Q: The target is the YHS domain protein from Rhodobium: MLIAAMMVAASATVFGGARAEEAFSPFGERVLSDPMTGLALGGYDPVAYFADRKPRVGKREYEIIVNGAVWRFVNRGNMEAFRAAPEVYTPRYGGYGALSVTMGYTVEASPLIWTIHQNRLYFFGSPVNRTVWMKDPEQFVKAGEKKWPAIEKTLVR

The starting minibinder is: SQSELSEEEKRSIKISGGLAIAKLLIKYARKAAKKDPDDFEELKEAAKEVLKDVKEEIDELEKSNPKAAKKYKKKLKEVEKELKKLQ

The predicted pose of the binder on its target:
């Protein structure tokens, strides 16, 4: 919430590009993205995990920029759902592995190793990490939520 | 910063994380021992695989930092002892 005021650095959008306006979000968590393309989740659609309960590769024609990352969607409906409520669909912990966050660090996660728990999307770096986390999701969520704010501050945008 | 870590720092995180994951796998395997034999075996085998990977990372670390590797070898042996207690 308070960090949202820093995102009002709309001075970067003084030139009024639609892309710059779409990228501005006062509610952004830092997100794991491809350093060459900016793609979040390797281009997988974050809404599809909720809507279809499976990983779906998004399409280039349905993409938006939120918090400096490029998000792709399988269709316009998913794109508009995300645009309306990105905080609902954005994975916890920027899409980094949910188990490692509870231990104080980040690892890349796979868009194919996931779960939805209490209406939030989580990813994991390996099937073993997901297996461990699923043994006690409430405990690992509590630990991850406690650790994440400090970890997030160390990430480079 | 985790995003600007050296290769040695990344390796140390892999070792420490792997040891912690193996300890959790052993904890949950112990809980499964009488309740779910298939889950017990799956968790036990997963712990063995994680510790094998940890050992490989420690061996690589030893090439550049033998003192740190010695510390991790001691921790590895402690976790392997706990794994061995599982039936």
């Amino acid at each position: 919430m308070l960090i949202a005021a820093m995102m009002v650095a709309a001075s970067a959008t003084v030139f009024g590009g639609a892309r710059a306006e779409e990228a501005f979000s006062p509610f952004g968590e830092r997100v794991l993205s491809d350093p060459m393309t900016g793609l979040a989740l390797g281009g997988y659609d974050p809404v599809a995990y909720f809507a279809d309960r499976k990983p779906r590769v998004g399409k280039r024609e349905y993409e938006i920029i939120v918090n400096g990352a490029v998000w792709r969607f399988v269709n316009r409906g998913n794109m508009e759902a995300f645009r309306a409520a990105p905080e609902v669909y954005t994975p916890r912990y920027g899409g980094y592995g949910a188990l490692s966050v509870t231990m104080g660090y980040t690892v890349e996660a796979s868009p194919l190793i996931w779960t939805i728990h209490q209406n939030r999307l989580y990813f994991f770096g390996s099937p073993v990490n997901r297996t461990v986390w699923m043994k006690d999701p409430e405990q690992f969520v509590k630990a991850g939520e406690k650790k994440w704010p400090a970890i997030e501050k160390t990430l480079v945008r | 910063s985790q995003s600007e870590l050296s290769e040695e720092e990344k390796r140390s995180i892999k070792i420490s994380g792997g040891l912690a994951i193996a300890k959790l796998l052993i904890k949950y395997a112990r809980k499964a021992a009488k309740k779910d034999p298939d889950d017990f075996e799956e968790l036990k085998e997963a712990a063995k695989e994680v510790l094998k990977d940890v050992k490989e990372e420690i061996d690589e670390l030893e090439k550049s930092n033998p003192k740190a590797a010695k510390k991790y070898k001691k921790k590895l042996k402690e976790v392997e002892k706990e794994l061995k207690k599982l039936q």

A: All structures and binding changes here are computed predictions, not measurements.

Q: Does L24A/D39F cost us anything in binding?

A: Yes, predicted binding falls sharply. In the starting design, our template, L24 on helix 1 rests against the target's V132 and F140, while D39 on helix 2 forms a salt bridge with target K135. The mutant cannot be placed reliably. Shrinking a hydrophobic contact and removing a charge pair could both contribute.

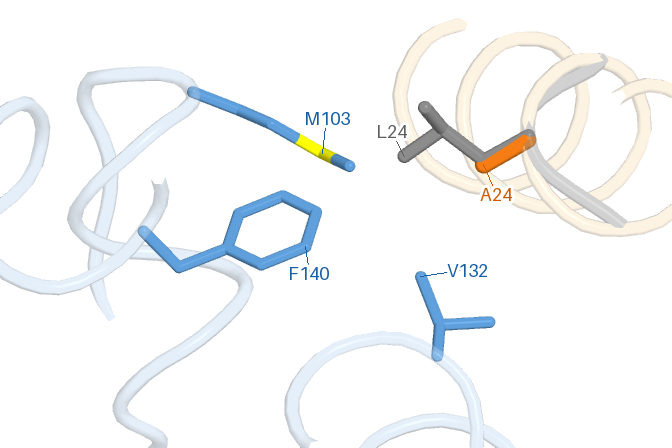
L24A overlaid on the template's pose near target M103, V132 and F140, with the old side chain gray, the new orange and target residues blue. Here and below, any dashes link polar atoms that lie close in one sampled model; the text counts only contacts that most of the models share.

Q: Is I21H/L24Y/L43F a gain, a loss or neutral?

A: A large predicted loss. The template's I21 meets target L99 and M103, L24 meets V132 and F140, and L43 lies along target K135. Three rings may crowd these aliphatic sites, though the mutant's placement is too uncertain to tell.

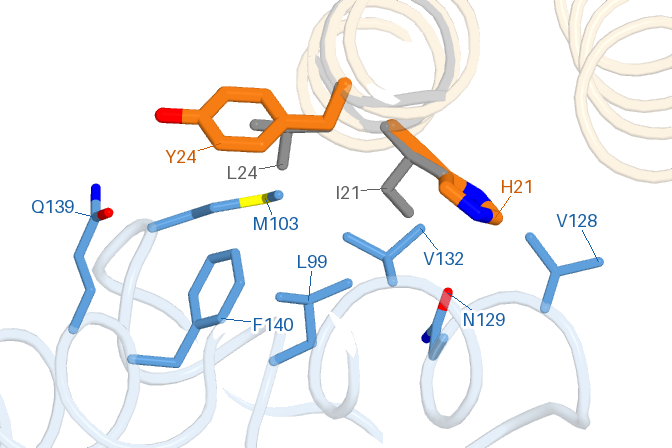
I21H/L24Y overlaid on the template's pose near target L99, M103, V132 and F140.

Q: Would Q2M/S3A/L25I be preferred over the template?

A: No, the template is predicted to bind far better. Methionine cannot make the hydrogen bonds from the binder's Q2 to target T106. On helix 1, I25 keeps target V132 but loses V128, while position 3 has no stable contact either way. The binder docks differently, so blame is hard to assign.

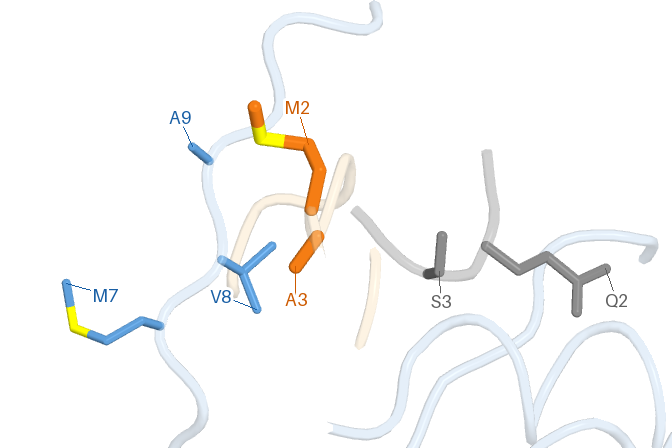
Q2M/S3A near target M7, V8 and A9, with the old binder overlaid on the new pose.

Q: Is there a binding penalty for G17V/A20G/Y28F?

A: No, predicted binding improves, and this becomes the template. On helix 1, V17 presses against target Y105, which glycine only grazed, while G20 gives up most contact with M103. Y28 met only target K135; F28 adds V132 and F140. The binder shifts, bringing its S16 onto Y105 too. Better hydrophobic coverage plausibly explains the combined gain.

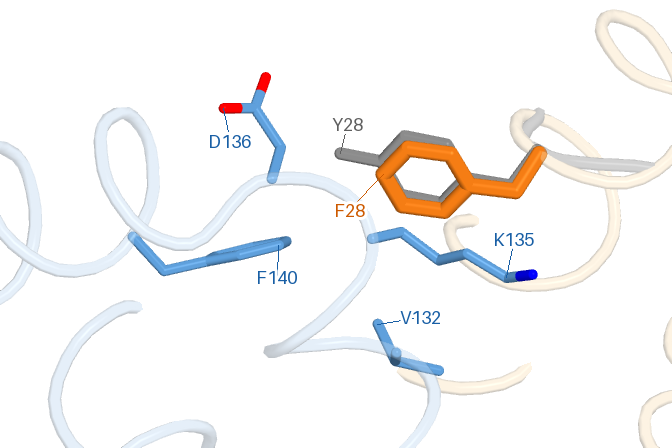
Y28F near target V132, K135, D136 and F140, with the old binder overlaid on the new pose.

Q: How would you label I21T/A46I?

A: A predicted gain, and the new template. The binder's I21 had only faint contacts by now, whereas threonine hydrogen-bonds to target N129. On helix 2, I46 reaches target V128, which alanine did not. Together these seem to outweigh what the shifted binder loses: L25 against V128 and F28 against V132.

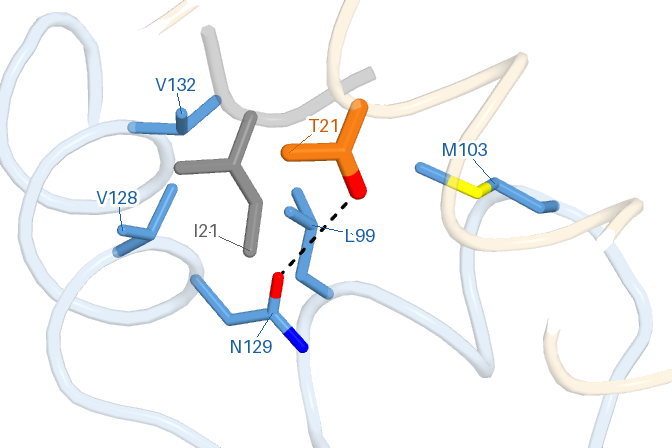
I21T near target L99, M103, V128, N129 and V132.

Q: Would you choose E4S/D39G over the template?

A: No, its predicted binding is weaker. S4, in the binder's opening loop, removes a negative charge close to target E29, which should help. But G39 loses the salt bridge to target K135 and may loosen helix 2, probably the greater cost.

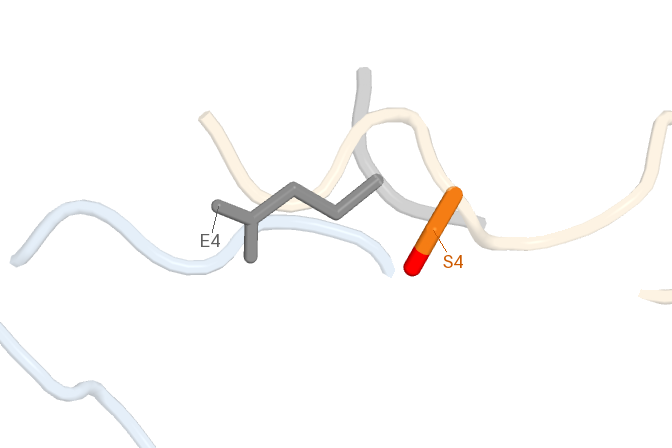
E4S, with the old binder overlaid on the new pose and no target residue close enough to draw.

Q: Do we give up binding with L5G/E9R/F28L?

A: Yes, the model predicts a loss. R9 gains a salt bridge to target E21, and position 5 stays uninvolved. F28 covered target K135, D136 and F140; leucine reaches V132 and K135 instead, and the binder's L43 slips off K135. Losing the ring's broad surface may outweigh the new charge pair.

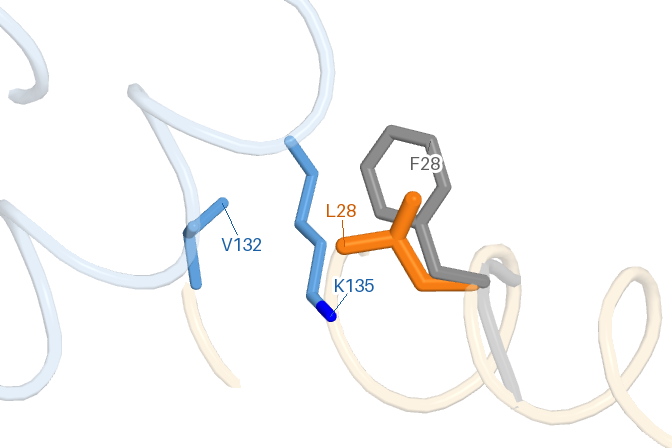
F28L near target V132 and K135, with the old binder overlaid on the new pose.

Q: Gain, loss or neutral for S3A/E9D?

A: Neutral in the prediction, so the template stays. The binder's S3 only brushed target P35, and neither A3 nor either acid at position 9 holds a lasting contact. There seems to be little to lose.

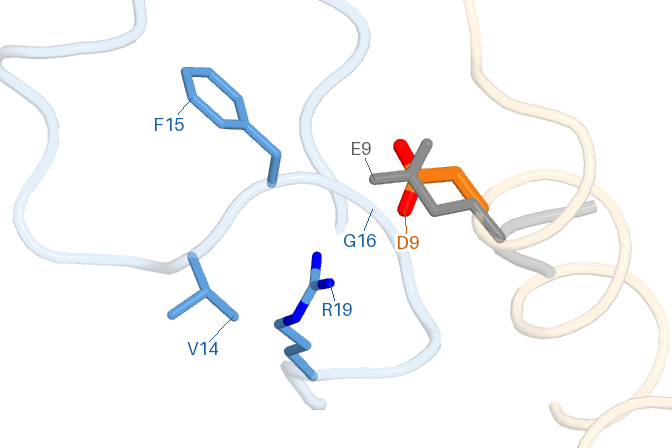
E9D near target V14, F15, G16 and R19.

Q: Does E4Y/L5K/F28G engage the target better than the template?

A: No, it is predicted to be far worse. Neither new loop residue finds a partner. G28 abandons target K135, D136 and F140, and the binder's L43 again leaves K135. Both replacements of F28 thus accompany losses, suggesting that the ring matters, although neither is isolated.

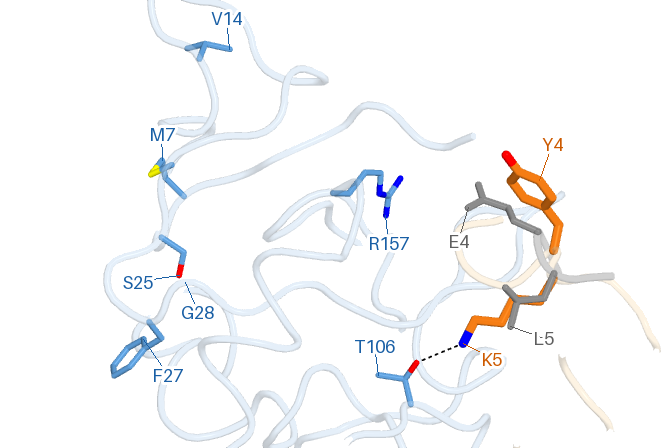
E4Y/L5K near target M7, S25, F27 and T106.

Q: Does S16A/L25A/Y72F cost any binding?

A: No, it gains predicted binding and becomes the template. A16 keeps the contact with target Y105, A25 nearly lets go of V132, and position 72 on helix 3 stays off the interface. As the binder resettles, its T21 reaches target L99, F28 regains V132, and E42 pairs with K135. The smaller residue at 25 may allow this fit.

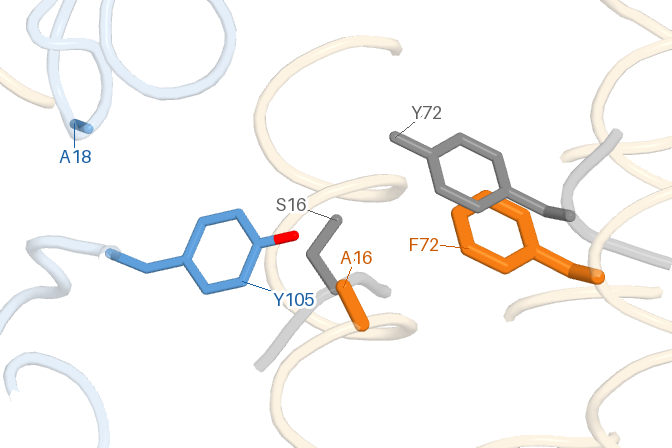
S16A/Y72F, with target A18 and Y105 drawn.

Q: Which label fits Q2L/S3R/E4L?

A: Neutral, by prediction, and it is not kept. The binder's Q2 no longer has a stable partner in this template. L2 skims target F27 and G28, R3 leans on F27, and L4 removes the like charge near E29. These loop changes look favorable, so the contacts leave the flat result unexplained.

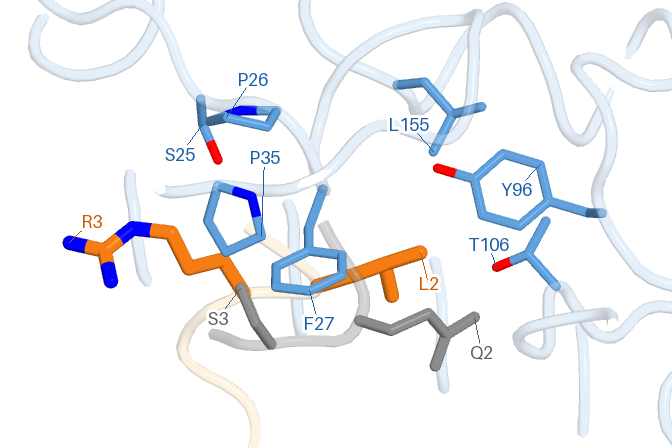
Q2L/S3R near target P26, F27, P35 and T106.

Q: Is L5D/I13W/T21Y preferable to the template?

A: No, predicted binding is much weaker, with no dependable placement. In the template, L5 grazes target M7 and V8, I13 sits against M7 and Y105, and T21 meets L99 while hydrogen-bonding to N129. Large rings may not suit those two helix 1 sites.

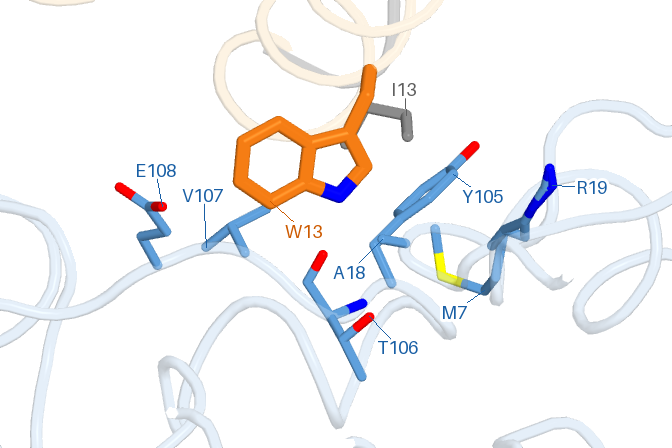
I13W overlaid on the template's pose near target M7, Y105, T106 and V107.

Q: Is any binding sacrificed with D38K/E49Q/L76Y?

A: No, predicted binding holds, and the template remains. Binder positions 38 and 76 have no persistent target contact before or after, and Q49 drops only a glancing one with target V128. That probably explains why even a charge reversal is tolerated.

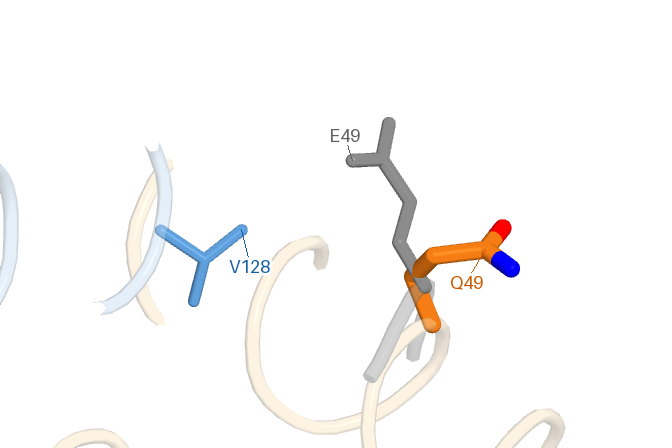
E49Q near target V128.

Q: How would you classify L43Q/I46Y?

A: As a large predicted loss. On helix 2, Q43 still touches target K135 and Y46 still touches V128 and T131, but the binder moves and its E42 loses the salt bridge to K135. Glutamine is less suited to lysine's hydrocarbon stem, and tyrosine may be too bulky; either could disturb the fit.

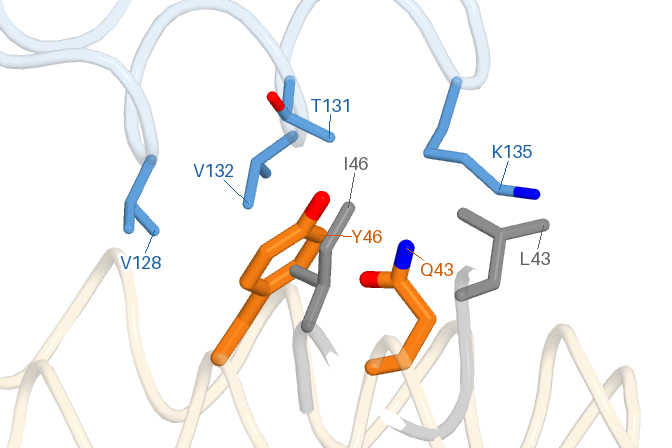
L43Q/I46Y near target V128, T131, V132 and K135.

Q: Would L5F/E9D/D39E be favored over the template?

A: No, they are predicted to bind about equally, so the template stands. E39 preserves the salt bridge with target K135 and adds packing there, while D9 stays unengaged. F5 meets target F24, the binder's K10 reaches P26, and I13 reaches both. These additions bring no evident benefit.

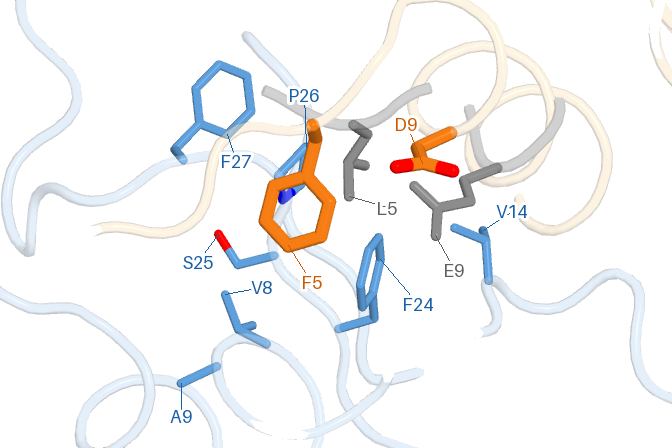
L5F/E9D near target V8, F24, P26 and F27.

Q: Does S1T/L5W/I13W cost us binding?

A: Yes, a great deal in the prediction. T1 remains free. Both tryptophans contact target F24, S25 and P26, and W13 keeps Y105 and hydrogen-bonds to the T106 backbone. However, the binder's V17 loses target M103 and T21 loses L99. The added bulk may pull helix 1 away from more valuable contacts.

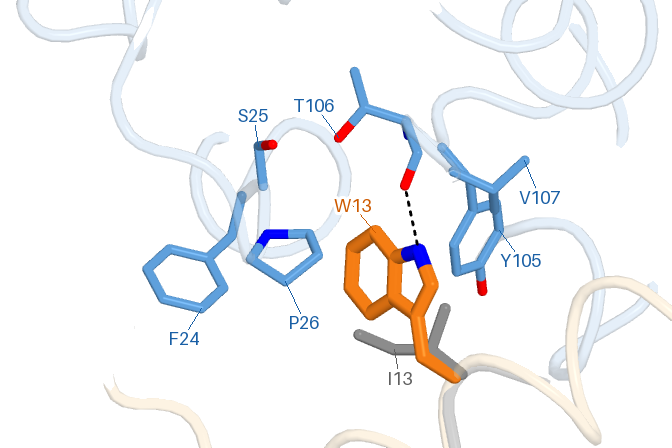
I13W near target F24, P26, Y105 and T106, with the old binder overlaid on the new pose.

Q: Which design is best overall?

A: The template carrying S16A/G17V/A20G/I21T/L25A/Y28F/A46I/Y72F. It is predicted to bind far better than the start, with a confidently modelled interface: SQSELSEEEKRSIKIAVGLGTAKLAIKFARKAAKKDPDDFEELKEIAKEVLKDVKEEIDELEKSNPKAAKKFKKKLKEVEKELKKLQ

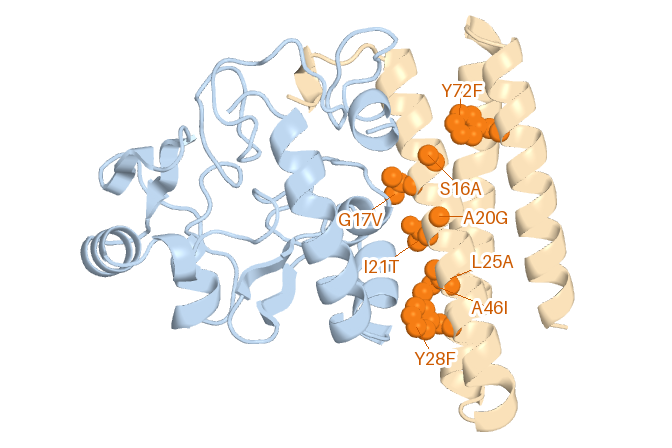
The final complex, with the target pale blue, the binder pale orange and side chains that differ from the start as orange spheres.

Q: What does this target want from a binder?

A: The predictions favor modestly sized hydrophobic residues along helix 1: I13, A16 and V17 around target Y105, with V17 also covering S100 and M103. Next comes a small hydrogen-bonding residue, T21, between target L99 and N129. The binder's L24 and aromatic F28 then cover target V132 and F140, with small A25 beside them.

On helix 2, they favor aliphatic I46 against target V128 and T131, L43 along K135, and acids at 39 and 42 to pair with that lysine.

They disfavor mutants with large rings at binder positions 13, 21, 24, 43 or 46, smaller residues at 24 or 28, or no acid at 39. Extra contacts from the opening loop bring no predicted gain. Since replacements always come in groups, these preferences for individual positions remain inferences.